How does a binder grip a surface made mostly of β-strands, where backbone hydrogen-bonding groups, acidic side chains and aromatic rings lie side by side? Burying a polar group costs it its water, so the binder must offer a partner in return while still fitting the greasy patches nearby.

That is the problem posed by our target, an Ig-like domain-containing protein from Araneoidea spiders. All structures and outcomes here are computed, so experiments could tell a different story.

The target sequence: MKTVQFECEAKGSRPPAIISWRKGSYKLKNAETRVSAQGNVTTSTLTITATSDDNGKFLYCQADNPAIPGSAIEDGWKLDVHCR

The starting binder, a nanobody: QVQLQESGGGLVMTGGSLRLSCAVSGRSFSDYNMAWFRQAPGKEREFVSGMRGSGRMRYSADSVKDRFTISRDKTKNTVYLQMNSLKPEDTAVYYCAADSERGITASIYAEDWSYWGQGTQVTVSS

Predicted structure:
């Protein structure tokens, strides 16, 4: 098992973006979020201890400007977990 | 085809800082996932930190979290590793790596990365 920290960053959103995380179809709840002093950068940090059951699943972060409907931007990573 | 060249290594005291650079030529780094790996004498190459070509997502080994930060400068086509609070166990040759065709896969395994630089030595003394 390996423990990896993932970060997702959203810039330029006013009000600050809301970042959420998903693994496959499941919403993750254990992320920490911080907003820059200027209020224009949101960073969400998620630590995952990956297991073989996670191999091939996508980890997504979604950044949404709450003032603009339909503004969500999503980025994702396919998890690669194997015995080596 | 892409070429990678690291620089910025050297000797530094425990607690010091260094910034490594990886100049990317031939193609834009935006087309690649980029990562830093390191190799200490007698050990296997180990993952340090990586980022997507988009720049929005990055990931790091737990052992370097909060001390090392991967970043990029798009105008210089250069990727960086900012290394703070350095410890003797960070002593290693640091390598820049790239992988283009599977740019959505977060891998920490060196064999999954297609392109490599030559390495730059970082030595942290007591």
């Amino acid at each position: 098992m390996k423990t990896v920290q993932f970060e997702c960053e959203a810039k330029g959103s006013r009000p600050p973006a809301i970042i959420s995380w998903r693994k496959g179809s499941y919403k993750l709840k254990n992320a920490e979020t911080r907003v820059s002093a200027q209020g224009n950068v949101t960073t969400s940090t998620l630590t995952i201890t990956a297991t073989s059951d996670d191999n091939g699943k996508f980890l997504y972060c979604q950044a949404d400007n709450p003032a603009i409907p339909g503004s969500a931007i999503e980025d994702g990573w396919k998890l690669d977990v194997h015995c080596r | 085809q892409v070429q990678l060249q690291e620089s910025g290594g050297g000797l530094v005291m425990t607690g010091g800082s260094l910034r490594l650079s990886c100049a990317v030529s031939g193609r834009s780094f935006s087309d690649y996932n980029m990562a830093w790996f390191r190799q200490a004498p007698g050990k296997e190459r180990e993952f340090v930190s990586g980022m997507r070509g988009s720049g929005r997502m990055r990931y790091s080994a737990d052992s370097v979290k909060d001390r090392f930060t991967i970043s990029r400068d798009k105008t210089k086509n250069t990727v960086y590793l900012q290394m703070n609070s350095l410890k003797p166990e960070d002593t290693a040759v640091y390598y820049c790596a790239a992988d283009s065709e599977r740019g959505i896969t977060a891998s920490i395994y060196a064999e999954d990365w297609s392109y490599w630089g030559q390495g730059t030595q970082v030595t942290v003394s007591s």

Numbering runs sequentially along each chain, without antibody conventions. Every step mutates the binder and is compared with the template, the best design so far.

## Step 1: R58P

Is the R58P variant predicted to bind more strongly? No, more weakly. In CDR2, R58 pairs backbones with the target's E7, rests against it and forms a salt bridge to it. Proline has neither the charge nor a backbone NH, a likely problem here, though the variant cannot be placed reliably.

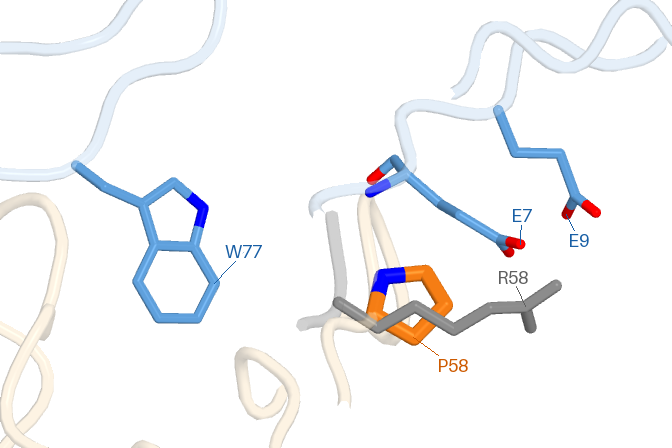
R58P laid onto the earlier design's pose near target E7, E9 and W77, with the old side chain gray, the new one orange and target residues blue. The close-ups each come from a single predicted structure, whose polar contacts are dashed; the text follows the consensus of the predictions, so the two can differ.

## Step 2: Y59W

What does Y59W do to predicted affinity? It lowers it. This CDR2 tyrosine sits against the target's hydrophobic V4, F6 and W77. Tryptophan may be too bulky, but its pose is too uncertain to tell.

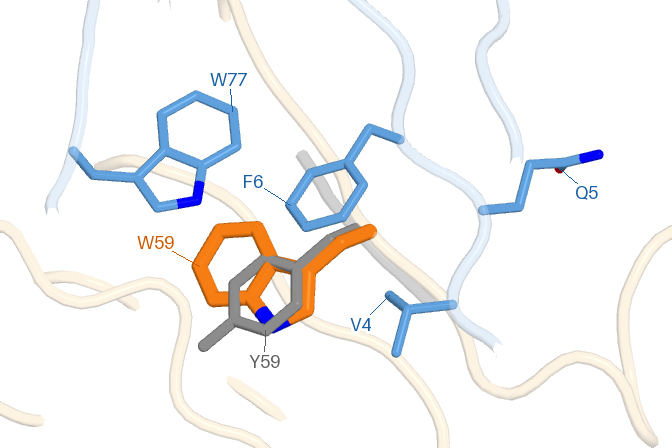
Y59W with target V4, F6 and W77.

## Step 3: R52F/Y109K

Does R52F/Y109K push modelled affinity up or down? Down. R52 in CDR2 makes a salt bridge to target D75, hydrogen-bonds to G76's backbone and touches W77. Y109 in CDR3 lies against V81 and H82, bonding to the latter's backbone. The new contacts are unresolved, and neither mutation can be blamed alone.

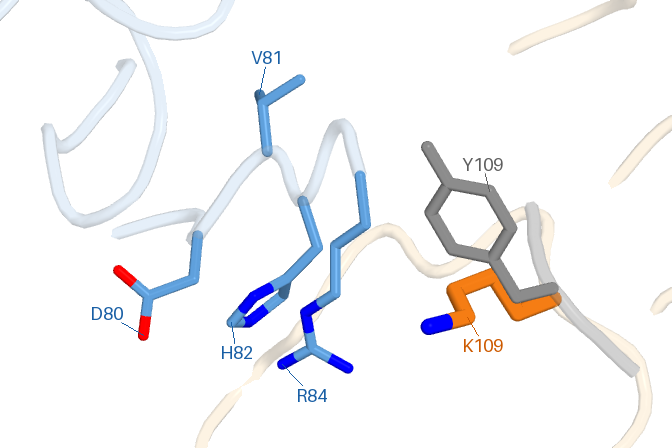
Y109K with target D80, V81, H82 and R84.

## Step 4: S54Y

What happens to predicted affinity with S54Y? It stays about the same, and the template is unchanged. The CDR2 serine hydrogen-bonds to target D75, while tyrosine finds no lasting partner. The binder's R56 also loses its D75 salt bridge but gains contacts with C8, E9 and C61, which may compensate.

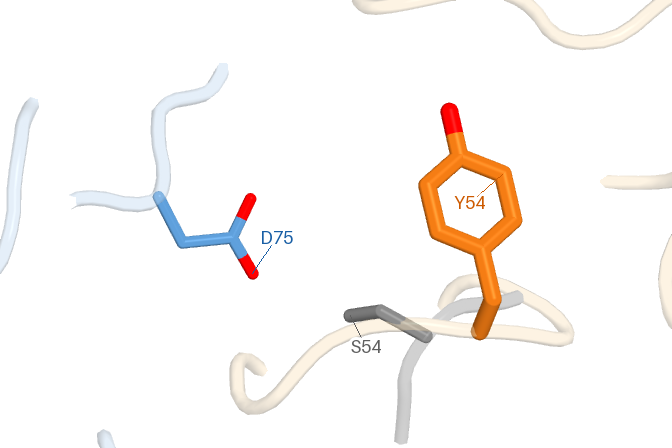
S54Y with target D75.

## Step 5: R58I

Does R58I favour or disfavour binding? The prediction is that it disfavours it. Isoleucine keeps the backbone NH that proline lacks, but cannot replace the salt bridge to target E7. No dependable pose emerges, so lost charge is only a plausible cause.

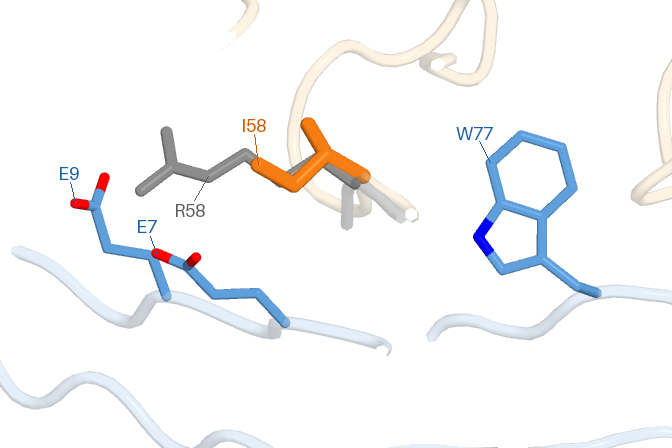
R58I with target E7, E9 and W77.

## Step 6: R56H/T105I

Is R56H/T105I expected to bind more strongly? No, it appears weaker. R56 in CDR2 pairs backbones with target E9 and forms a salt bridge to D75, while T105 in CDR3 touches D80. Both mutations reduce polarity beside an acid, but their effects cannot be separated and the pose is uncertain.

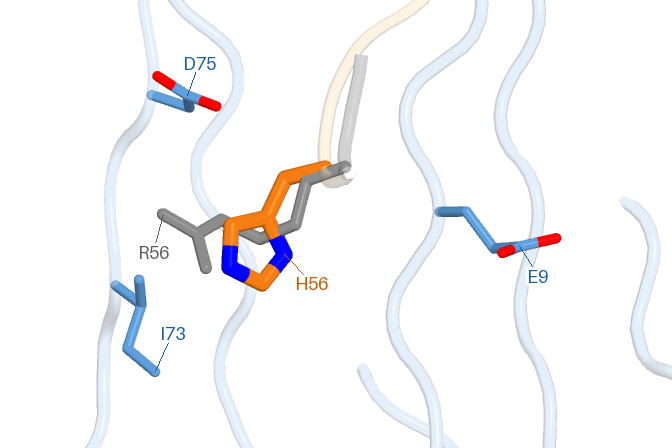
R56H with target E9, I73 and D75.

## Step 7: R52K

What does R52K do to computed affinity? It raises it, and this variant becomes the template. Lysine keeps arginine's contacts with target D75, G76 and W77 and now also packs against D75. The binder's N33 gains contact with W77, and M57 with the target's L59. A slimmer cation may let the surfaces settle closer.

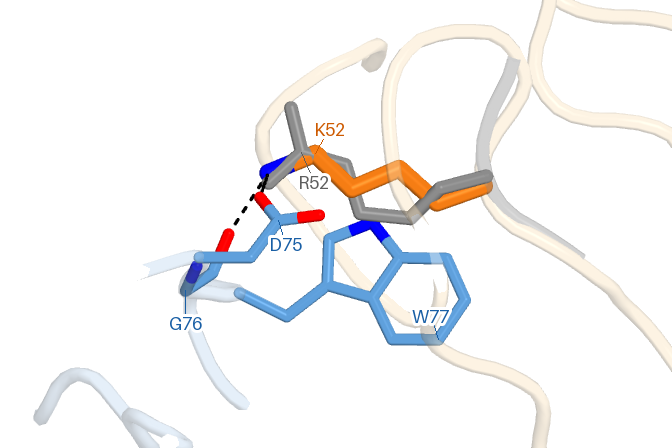
R52K with target D75, G76 and W77.

## Step 8: E111D

Which way does E111D move predicted affinity? Down. In this template, E111 in CDR3 has no consistent partner. The shorter aspartate forms a salt bridge with target R84, but the binder's Y109 loses contact with V81. The new ion pair may cost more in packing than it returns.

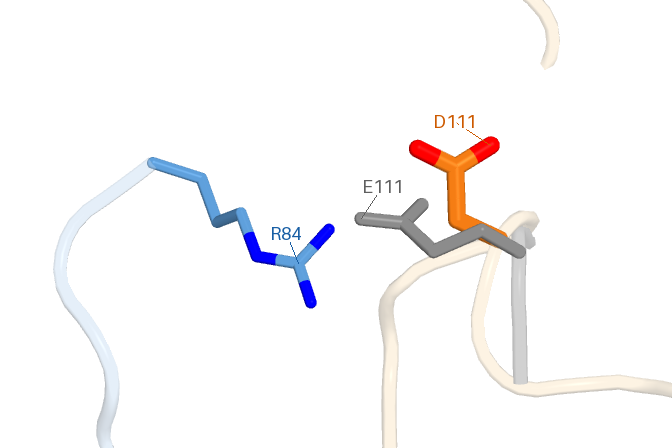
E111D with target R84.

## Step 9: R58N

How does R58N affect modelled affinity? It reduces it sharply. R58 now makes salt bridges to both E7 and E9 of the target. Asparagine is short and neutral, so presumably replaces neither, although its placement is unreliable.

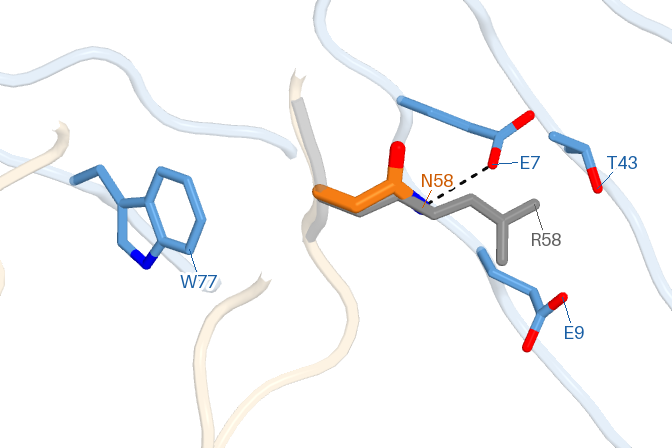
R58N with target E7, E9, T43 and W77.

## Step 10: R58H

Does R58H help or hinder predicted binding? It hinders it. Histidine retains the backbone pairing and packing with target E7 and hydrogen-bonds to it, while the binder's M57 gains contact with C8. Both salt bridges disappear, however, suggesting that a hydrogen bond is no substitute for charge here.

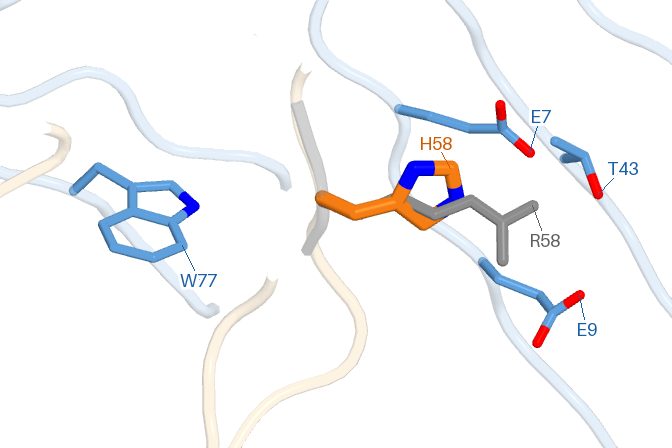
R58H with target E7, E9, T43 and W77.

## Step 11: R58Y

Is R58Y predicted to tighten binding? No, it weakens it. Tyrosine also preserves the backbone pairing and packing with target E7, and it reaches E9 with a hydrogen bond. Again the salt bridges are gone, so reach alone seems insufficient.

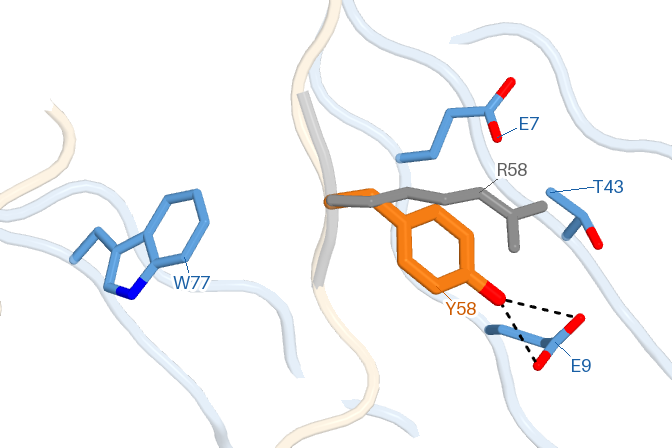
R58Y with target E7, E9, T43 and W77.

## Step 12: G55H

What does G55H do to expected affinity? It lowers it. This CDR2 glycine only grazes target D75. Histidine makes no stable contact, and the binder's M57 loses touch with the target's L59. Perhaps the loop needs glycine's backbone freedom.

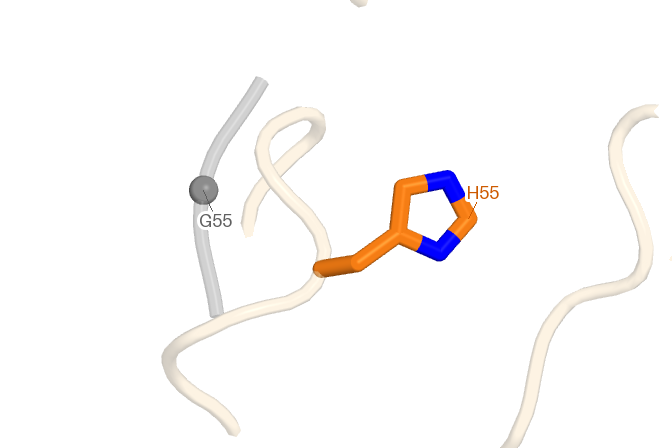
G55H, with the old binder laid onto the new pose and no target residue close enough to draw.

## Step 13: Y109E

Does Y109E send predicted affinity up or down? Down. In this template, tyrosine lies against target V81 and R84 and hydrogen-bonds to H82's backbone. Glutamate merely touches H82 and forms no salt bridge with R84. Losing the ring and that hydrogen bond probably explains the drop.

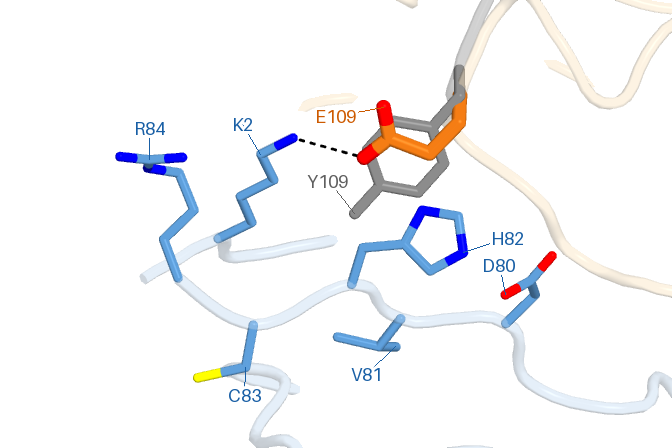
Y109E with target V81, H82 and R84.

## Step 14: R58I with K52

What does R58I do to modelled affinity now that K52 is present? It reduces it greatly. Again the variant has no trustworthy pose. Arginine has two salt bridges to lose here, to target E7 and E9, which may explain the steeper fall than in step 5.

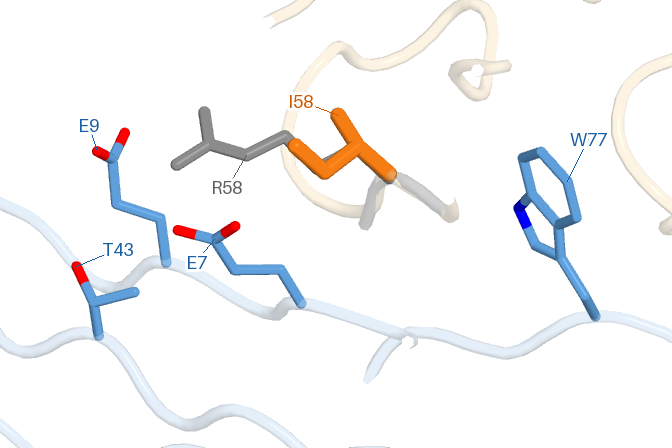
R58I with target E7, E9, T43 and W77.

## Step 15: I104G/Y109H

Does I104G/Y109H favour or disfavour predicted binding? It favours it, and both mutations enter the template. Glycine gives up I104's packing on the target's F58 and backbone bond to K78, and just brushes W77. Histidine keeps the contacts with R84 and H82's backbone, trading V81 for D80.

The binder's T105 leaves D80, while I108 gains a backbone bond to it. CDR3 may be settling into a better fit, but neither mutation can be credited alone.

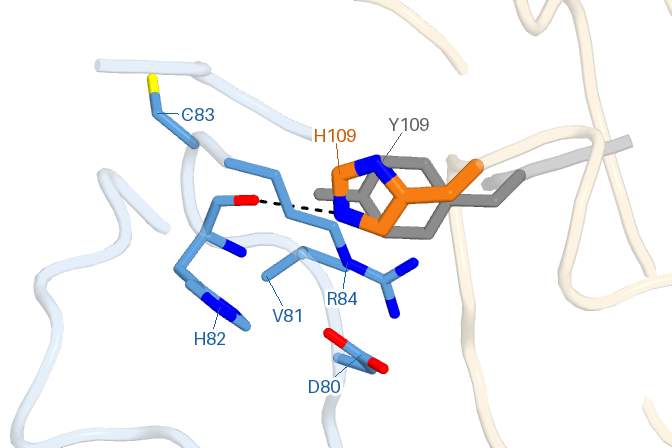
Y109H with target D80, V81, H82 and R84.

## Step 16: R56Y/H109Y

Is R56Y/H109Y predicted to bind more strongly? No, far more weakly. Y56 keeps the backbone pairing with target E9 but shifts from C8 and C61 to I73 and D75. Y109 keeps the bond to H82's backbone, packing on H82 instead of D80 and R84.

The binder's G104 and T105 regain contacts with K78 and D80, while I108 loses its hold on D80 and V81. Undoing the CDR3 arrangement may contribute, though either mutation could be responsible.

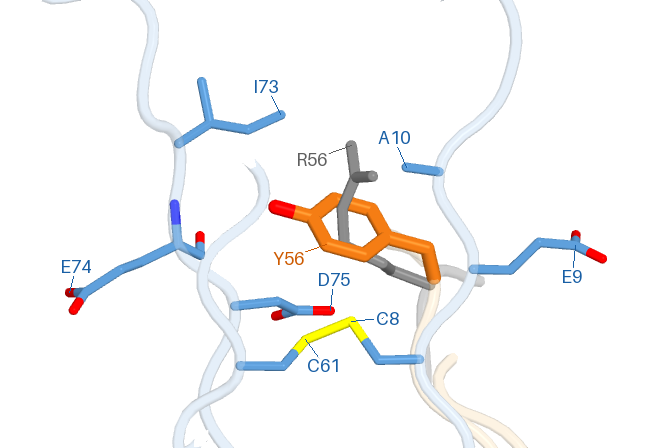
R56Y with target C8, E9, C61, I73 and D75.

## Step 17: D112K

What does D112K do to predicted affinity? It raises it, giving a new template. The CDR3 aspartate pairs with target R84 but sits near the like-charged D80. Lysine reverses this, pairing with D80 while lying near R84. The binder's framework also gains contacts, F47 and A61 with M1 and D62 with T3. Complementing D80 seems to matter more at this position.

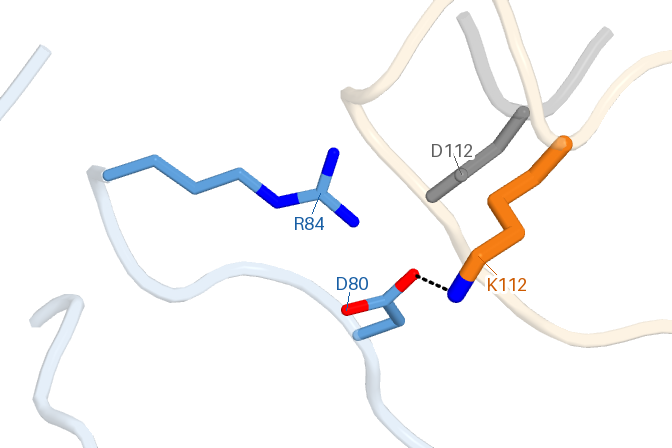
D112K with target D80 and R84.

## Step 18: N33G

Does N33G move computed affinity up or down? Down. This CDR1 asparagine rests on target W77, and glycine has no side chain to do so. The binder's K52, M57 and G104 gain contacts elsewhere, but apparently these do not make up for the loss.

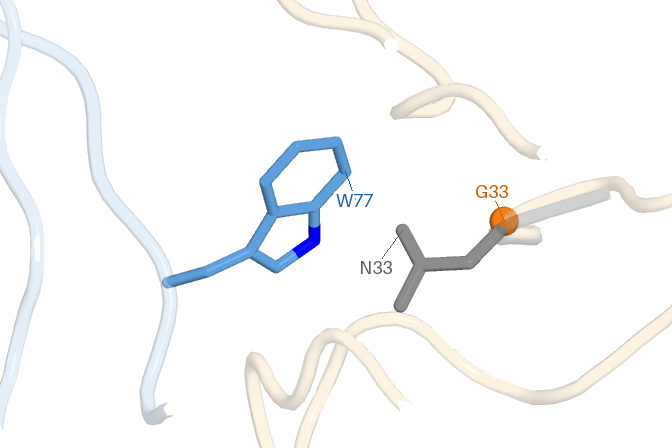
N33G with target W77.

## Step 19: Y59W on the updated template

How does Y59W affect predicted affinity here? It reduces it substantially. Tryptophan touches the same target residues as tyrosine, V4, F6 and W77, so its own contacts do not explain the drop. Despite gains elsewhere, the binder's N33, F47 and M57 lose contact with W77, M1 and L59 respectively. The larger ring may unsettle the surrounding fit.

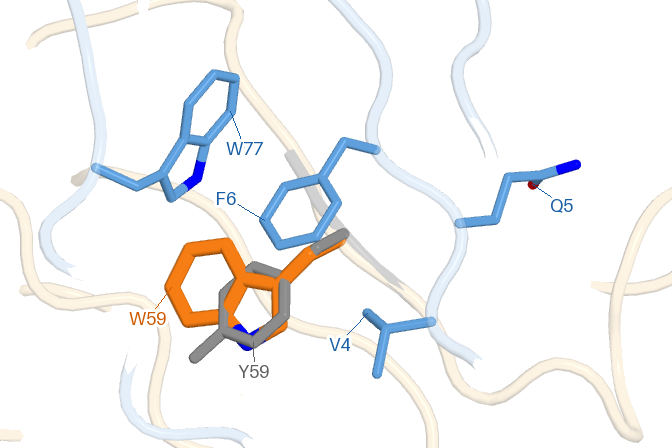
Y59W with target V4, F6 and W77.

## What this target wants

The best design carries R52K/I104G/Y109H/D112K and is predicted to bind far better than the start, with a confidently modelled interface.

Its sequence: QVQLQESGGGLVMTGGSLRLSCAVSGRSFSDYNMAWFRQAPGKEREFVSGMKGSGRMRYSADSVKDRFTISRDKTKNTVYLQMNSLKPEDTAVYYCAADSERGGTASIHAEKWSYWGQGTQVTVSS

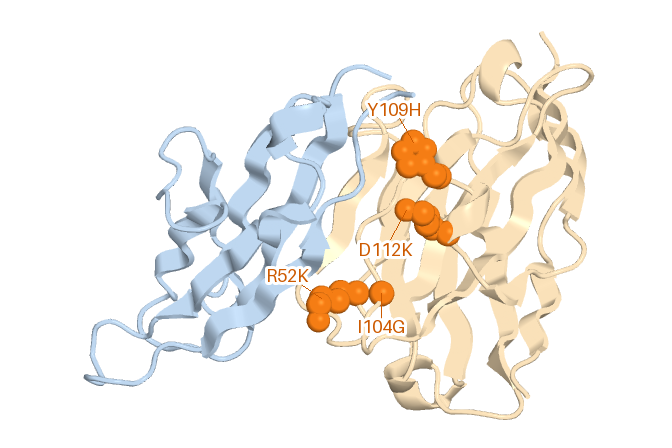
The final complex, with the target pale blue, the binder pale orange and side chains that differ from the start as orange spheres.

The predictions favour backbone pairing supported by well-placed positive charges. The binder's R56, R58 and S60 pair with the target's E9, E7 and Q5, while A106 and I108 pair with K78 and D80. Position 58 wants arginine facing E7 and E9, since every replacement tried fares worse. Lysine is preferred at 52, facing D75, and at 112, facing D80.

Around the target's W77, the models favour close packing by the binder's N33, M57, Y59 and A106, with tyrosine preferred over tryptophan at 59. In CDR3, G104 and H109 are favoured as a pair, while position 54 tolerates serine or tyrosine.

The predictions argue against removing the charge at 58 or the side chain at 33, and against histidine at 55, glutamate at 109 or aspartate at 111. A new contact appears worthwhile only when the surrounding interface still fits.